Researcher: The target is a PRC-barrel domain-containing protein from Bacillota.

Target sequence: MKANILLNVAVVSQKNGRRHGLVKSLVVVNHVVQYLVISTGGLFSKAQIFKPENIIDVNYKRLIIASEKDIIKIEGKKVKTYLEEAFPLMDYPVVDKNGEAFGHIVNATIEDGSFIISEYEISRSFFDDIDHGFAIIPAAELDYRDQVLHYQKEMFDLRFEKQGTGIANKLLGAK

Starting minibinder sequence: PSEETIEENRRVYLRALSANLKMIMDILMAITDDEGELEKIFEELSKEVTEKALEYGVSEESIAAALAAVLAELQQ

Folding the sequences together gives this model.
């Protein structure tokens, strides 16, 4: 499934039919979606988190969980240590292996059941997005270190979602 | 590298630090109602963001603006 189908959808508890808010963020650790964050709005109001394994169904702008008991409690003193290697998925910036600006995440392909990310979709630039679409990067080619994602391969290894469909690619007979 | 390239790299790094800070605070707000403790943790994490961003060469003005933006988002 694509990560974007999990965002901005209403979370509903099956047990009581209650809406708990909208999915605000997907938290990634080691290329796995580990948590979903729900926003209820308001000043320092409670955000709620749950594991993707508690999702019963995702359909028509709704995400169904069994009950509010699926909302995780974590001790506050452990949260910082627990999240040292975590990053928020959407719009997260990416640099190349030299630390230079590369782009940002606009989507990801998540495997059903395991919630392992196989590929990221990266917006490189406005013009690239129009001509080639997003860069499609296997998760193994991104490394999270020093609190930023690093693209580890060469620029010539990049694949794009519209490979061979851009004007430049058509004129060059792109492969 | 050009001055524009260097400045873009600084903005990207600051954006990553800011996103991480916001993520951590969103999760902490899910697990505690203690506003005093939340404020202390935000101040501590903001200090860490500031120190790292300064080491990378980000201006104090840019850092202050980014931290203010994070705080505004947390208050929505």

Modeller: Every structure and binding effect discussed here comes from prediction, not measurement.

Researcher: Tell me plainly whether M to Y at binder position 23 helps or harms binding.

Modeller: It harms predicted binding badly. M23, on the binder's first helix, nestles against target V27, A86, F87 and P88. With tyrosine, the binder cannot be placed reliably. A rigid ring with a polar tip probably suits this nonpolar pocket less than flexible methionine does.

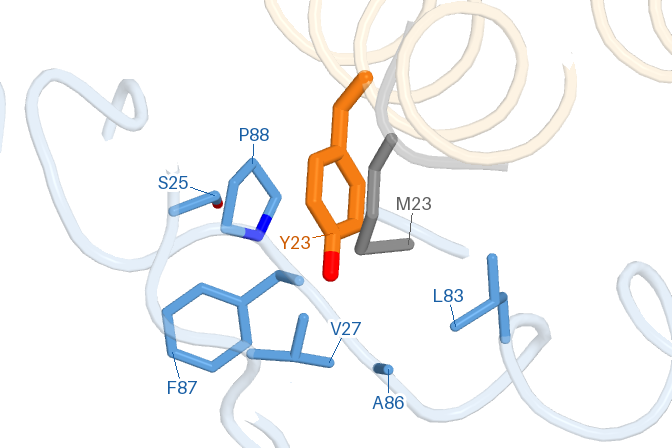
M to Y at position 23, with the old side chain gray, the new one orange, and target residues including V27 and F87 blue. Each close-up shows one of several predicted models, with close polar atoms joined by dashes; the text follows the consensus of the predictions, so the two can differ.

Researcher: Which direction does affinity move with M to G at position 23?

Modeller: Steeply downward, by prediction. No dependable bound arrangement emerges. Glycine has no side chain, so it presumably leaves the pocket empty, and it may also loosen the helix.

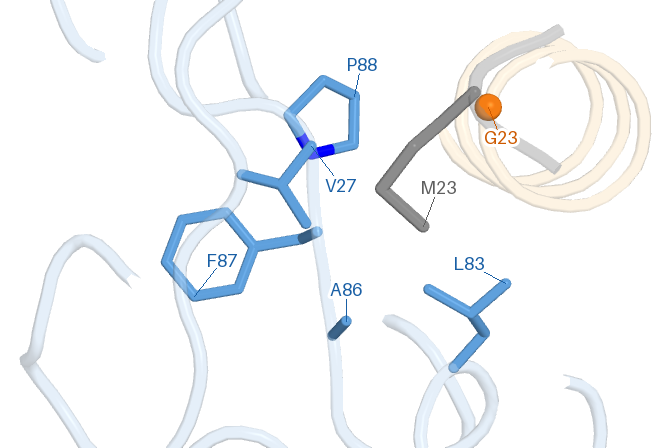
M to G at position 23, beside target V27, A86, F87 and P88.

Researcher: Weaker or stronger: the binder with A to Q at position 30?

Modeller: Neither, as modelled, so the starting design remains the incumbent, our best so far. Binder A30 touches target A47 and Q48. Glutamine still touches A47 and hydrogen-bonds to the Q48 backbone, a gain perhaps offset by the cost of shedding water.

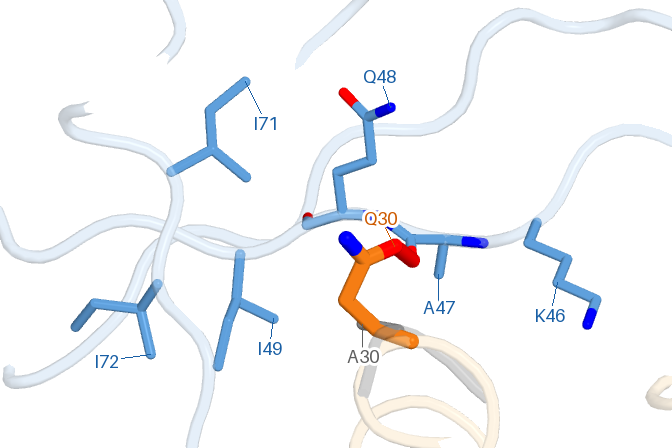
A to Q at position 30, beside target A47 and Q48.

Researcher: I wonder whether N to D at position 20 makes this a weaker binder.

Modeller: Not weaker, just equivalent in the prediction, and the incumbent stays. Like asparagine, aspartate rests against target Y92 and hydrogen-bonds to Y92 and Y144. Both side chains have similar reach and can accept bonds from tyrosine hydroxyls, which may explain the tolerance.

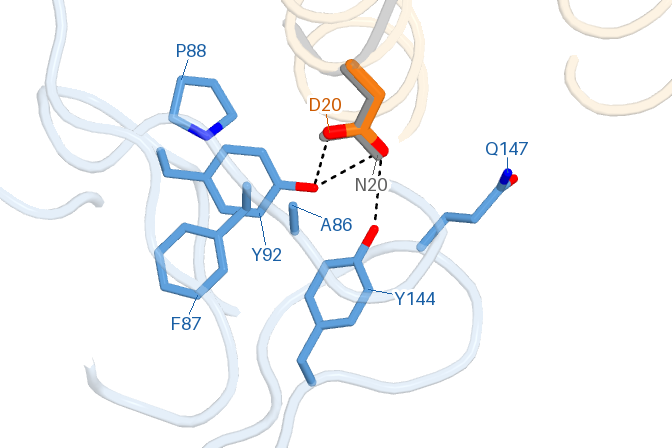
N to D at position 20, beside target Y92 and Y144.

Researcher: Does N to Q at position 20 strengthen binding?

Modeller: No, computed binding gets weaker. Glutamine keeps the hydrogen bond to target Y144 and adds others to Q147 and the A86 backbone, but leaves Y92. Its extra length seems to carry the amide away from a useful partner.

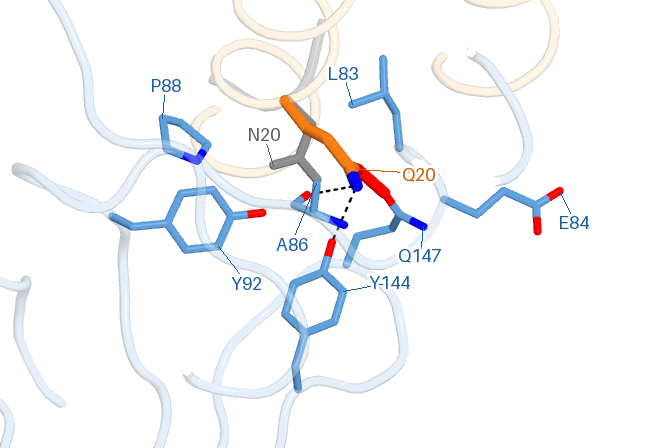
N to Q at position 20, among target A86, Y92, Y144 and Q147.

Researcher: Plainly, does D to H at position 26 help or harm?

Modeller: Neither, really, in the model, so it is not kept. Binder D26 forms a salt bridge with target K24, whereas histidine only grazes target V37 and A47. An unfavorable approach between binder K22 and target K24 also disappears, possibly compensating for the lost bridge.

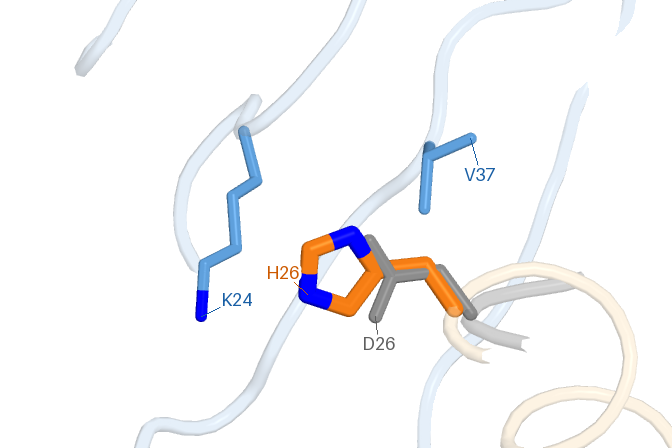
D to H at position 26, beside target K24 and V37.

Researcher: Which way does affinity move with A to W at position 30?

Modeller: Nowhere much; predicted affinity stays put, and alanine remains. Tryptophan retains contact with target A47 and Q48, reaches I71 and hydrogen-bonds to the I72 backbone. As with glutamine, this site apparently accommodates a larger residue without rewarding it.

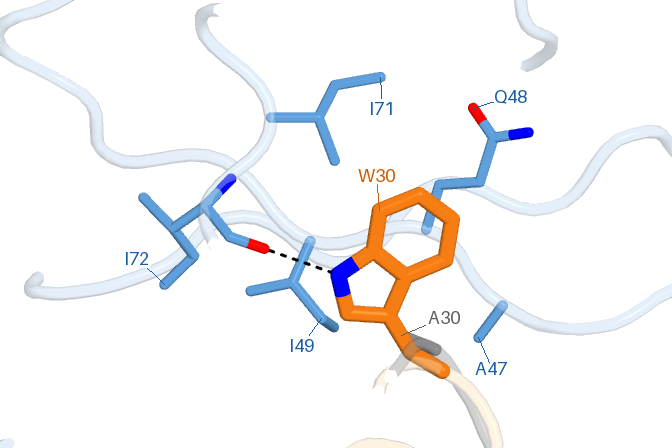
A to W at position 30, beside target A47, Q48, I71 and I72.

Researcher: Weaker or stronger: the mutant with N to I at position 20?

Modeller: Weaker, by prediction. Isoleucine touches target Y92 and Q147, but its side chain cannot hydrogen-bond to the tyrosines. Binder I27 and L45 also lose target L83 and K80, respectively. Together, the replacements at position 20 suggest a preference for something both short and polar.

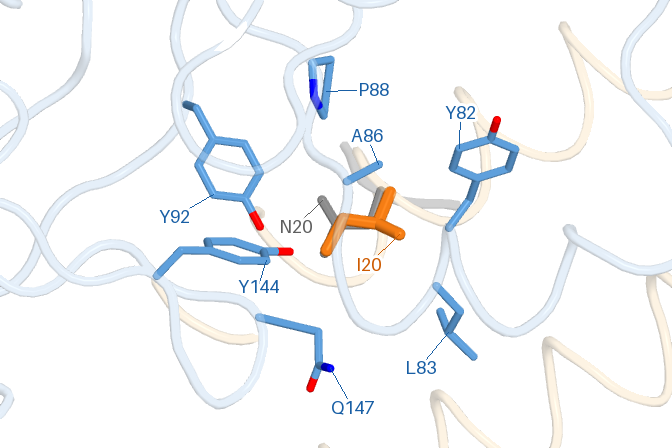
N to I at position 20, among target Y92, Y144 and Q147.

Researcher: Might you tell me if M to K at position 23 makes a weaker binder?

Modeller: Yes, a far weaker one is predicted. The model settles on no trustworthy complex. Lysine is long and flexible like methionine, but would bring a charge into nonpolar surroundings, which is probably costly.

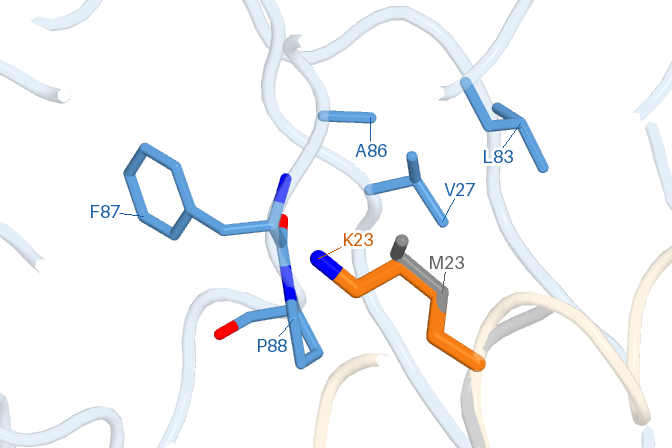
M to K at position 23, laid onto the earlier design's pose beside target V27, F87 and P88.

Researcher: Does M to F at position 23 strengthen binding?

Modeller: No, modelled binding weakens. Phenylalanine keeps target V27, F87 and P88, trading A86 for L83. Meanwhile, binder V12 loses target P93, and binder A16 and A19 lose target Y92. The ring may fit only by displacing the helix, so hydrophobicity alone seems insufficient.

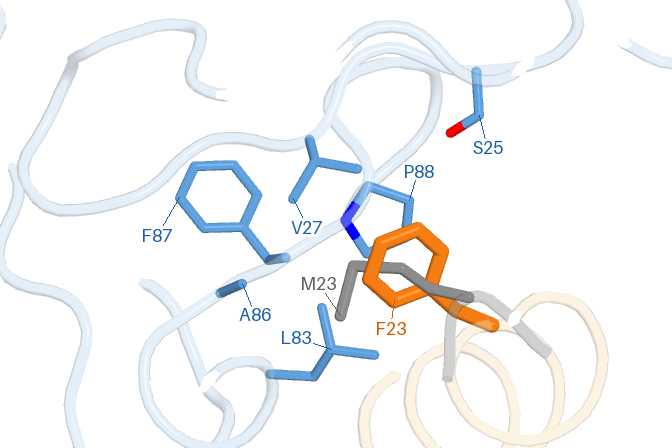
M to F at position 23, beside target V27, L83, F87 and P88.

Researcher: Tell me whether L to Y at position 28 helps or harms.

Modeller: It helps predicted binding, and this mutant becomes the incumbent. Both side chains lie against target V79. Elsewhere, binder I27 loses target L83, while binder L45 and E48 lose their contact and salt bridge, respectively, with target K80. These contacts do not explain the improvement.

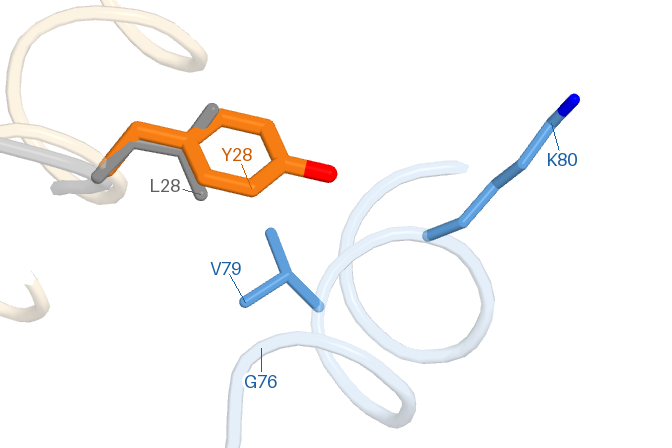
L to Y at position 28, beside target G76, V79 and K80.

Researcher: With binder Y28 carried forward, where does affinity go with D to N at position 26?

Modeller: Downward, as computed. Neutral asparagine gives up the salt bridge to target K24 and touches V37 instead. Binder Y13 also loses target V148, and binder K52 its hydrogen bond to target Q147. The charge may matter, but histidine is tolerated in the starting design, so the missing bridge cannot be the whole explanation.

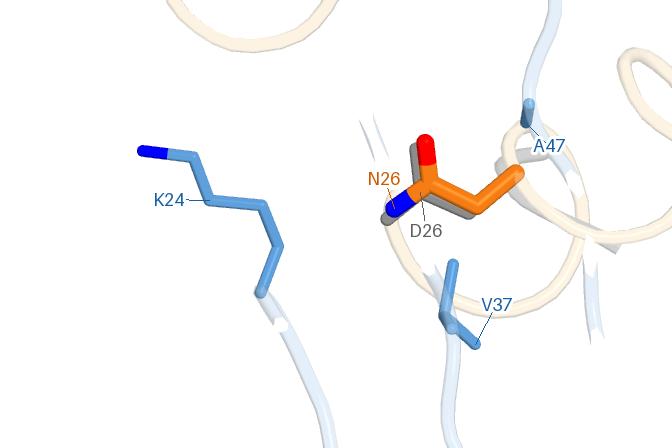
D to N at position 26, beside target K24, V37 and A47.

Researcher: Weaker or stronger: this incumbent with M to Y at position 23?

Modeller: Much weaker, the prediction says. Methionine's fit against target V27, A86, F87 and P88 again gives way to an uncertain placement. Having Y28 in the binder apparently does nothing to ease the mismatch.

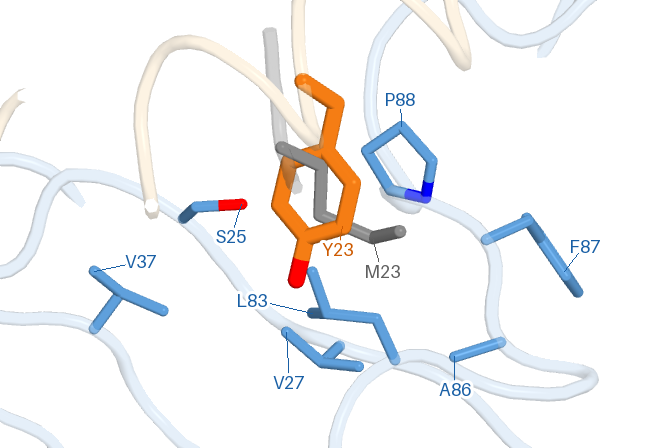
M to Y at position 23, among target V27, V37, F87 and P88.

Researcher: I wonder whether M to F at position 23 weakens this incumbent.

Modeller: Yes, greatly, in the prediction. The ring touches target V27, A86 and P88 but loses F87, and binder V12 again parts from target P93. The penalty is larger than in the starting design, and again suggests that the pocket needs a pliable nonpolar chain.

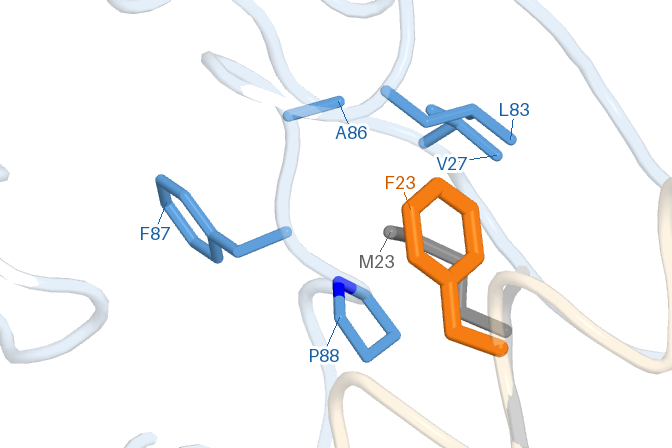
M to F at position 23, beside target V27, A86, F87 and P88.

Researcher: Does A to L at position 19 strengthen binding?

Modeller: Yes, it strengthens predicted binding, giving a new incumbent. Alanine touches only target Y92, while leucine extends to D91 too. The backbone of binder A16 gains a hydrogen bond to target Y92, and binder I27 regains target L83, though binder E8 loses target A101. The larger side chain plausibly seats the helix more snugly.

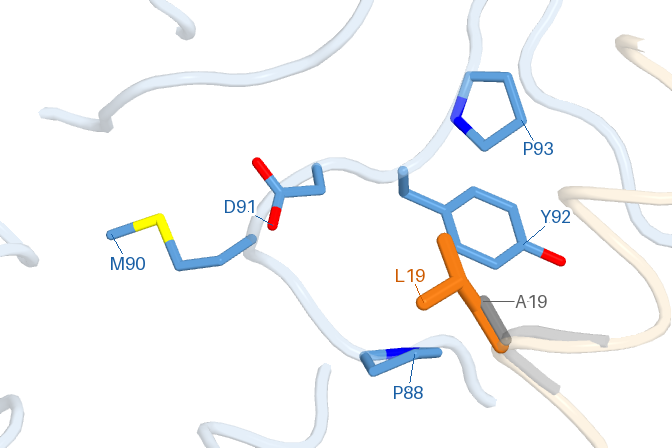
A to L at position 19, beside target D91, Y92 and P93.

Researcher: With binder L19 and Y28 in place, does I to F at position 27 help or harm?

Modeller: It helps, as modelled, and the replacement is kept. Isoleucine touches target V79 and L83; phenylalanine keeps L83 and reaches Y35, I49, I74 and Y82. The ring probably fills this hydrophobic, partly aromatic hollow more completely. Binder N20 also switches its hydrogen bond from the target's A86 backbone back to Y92.

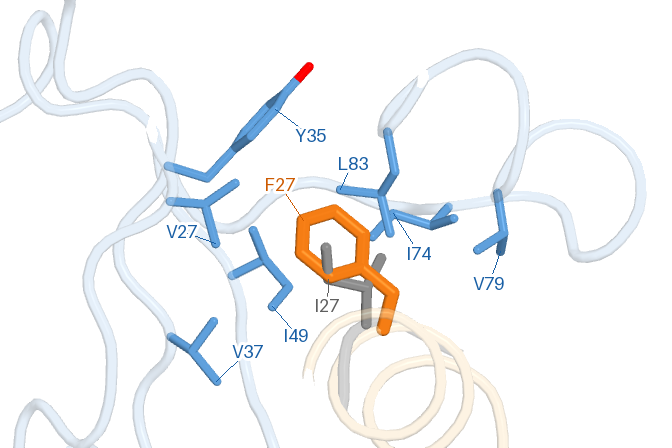
I to F at position 27, among target Y35, I49, I74 and L83.

Researcher: Which design stands best overall?

Modeller: The one combining L19, F27 and Y28, which is predicted to bind far better than the start, with a confidently modelled interface.

Its sequence: PSEETIEENRRVYLRALSLNLKMIMDFYMAITDDEGELEKIFEELSKEVTEKALEYGVSEESIAAALAAVLAELQQ

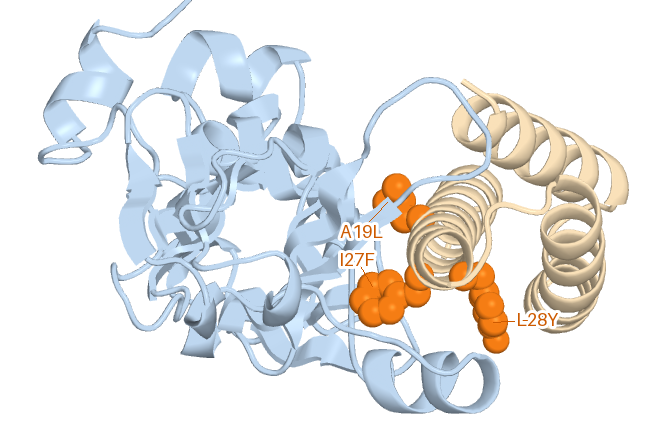
The whole final complex, with the target pale blue, the binder pale orange and side chains differing from the start as orange spheres.

Researcher: What does this target want from a binder?

Modeller: The predictions favor an interface carried mainly by one helix with a nonpolar center. On the binder, that means flexible methionine at 23 against target V27, F87 and P88, phenylalanine at 27 toward target Y35, I49 and Y82, leucine at 19 over target Y92, and tyrosine at 28 beside target G76 and V79.

Around that center, they favor a short hydrogen-bonding residue at binder position 20 and support keeping aspartate at 26 opposite target K24, while alanine suffices at 30. They argue against glutamine or isoleucine at 20, asparagine at 26 and, above all, an aromatic ring, a positive charge or a missing side chain at 23.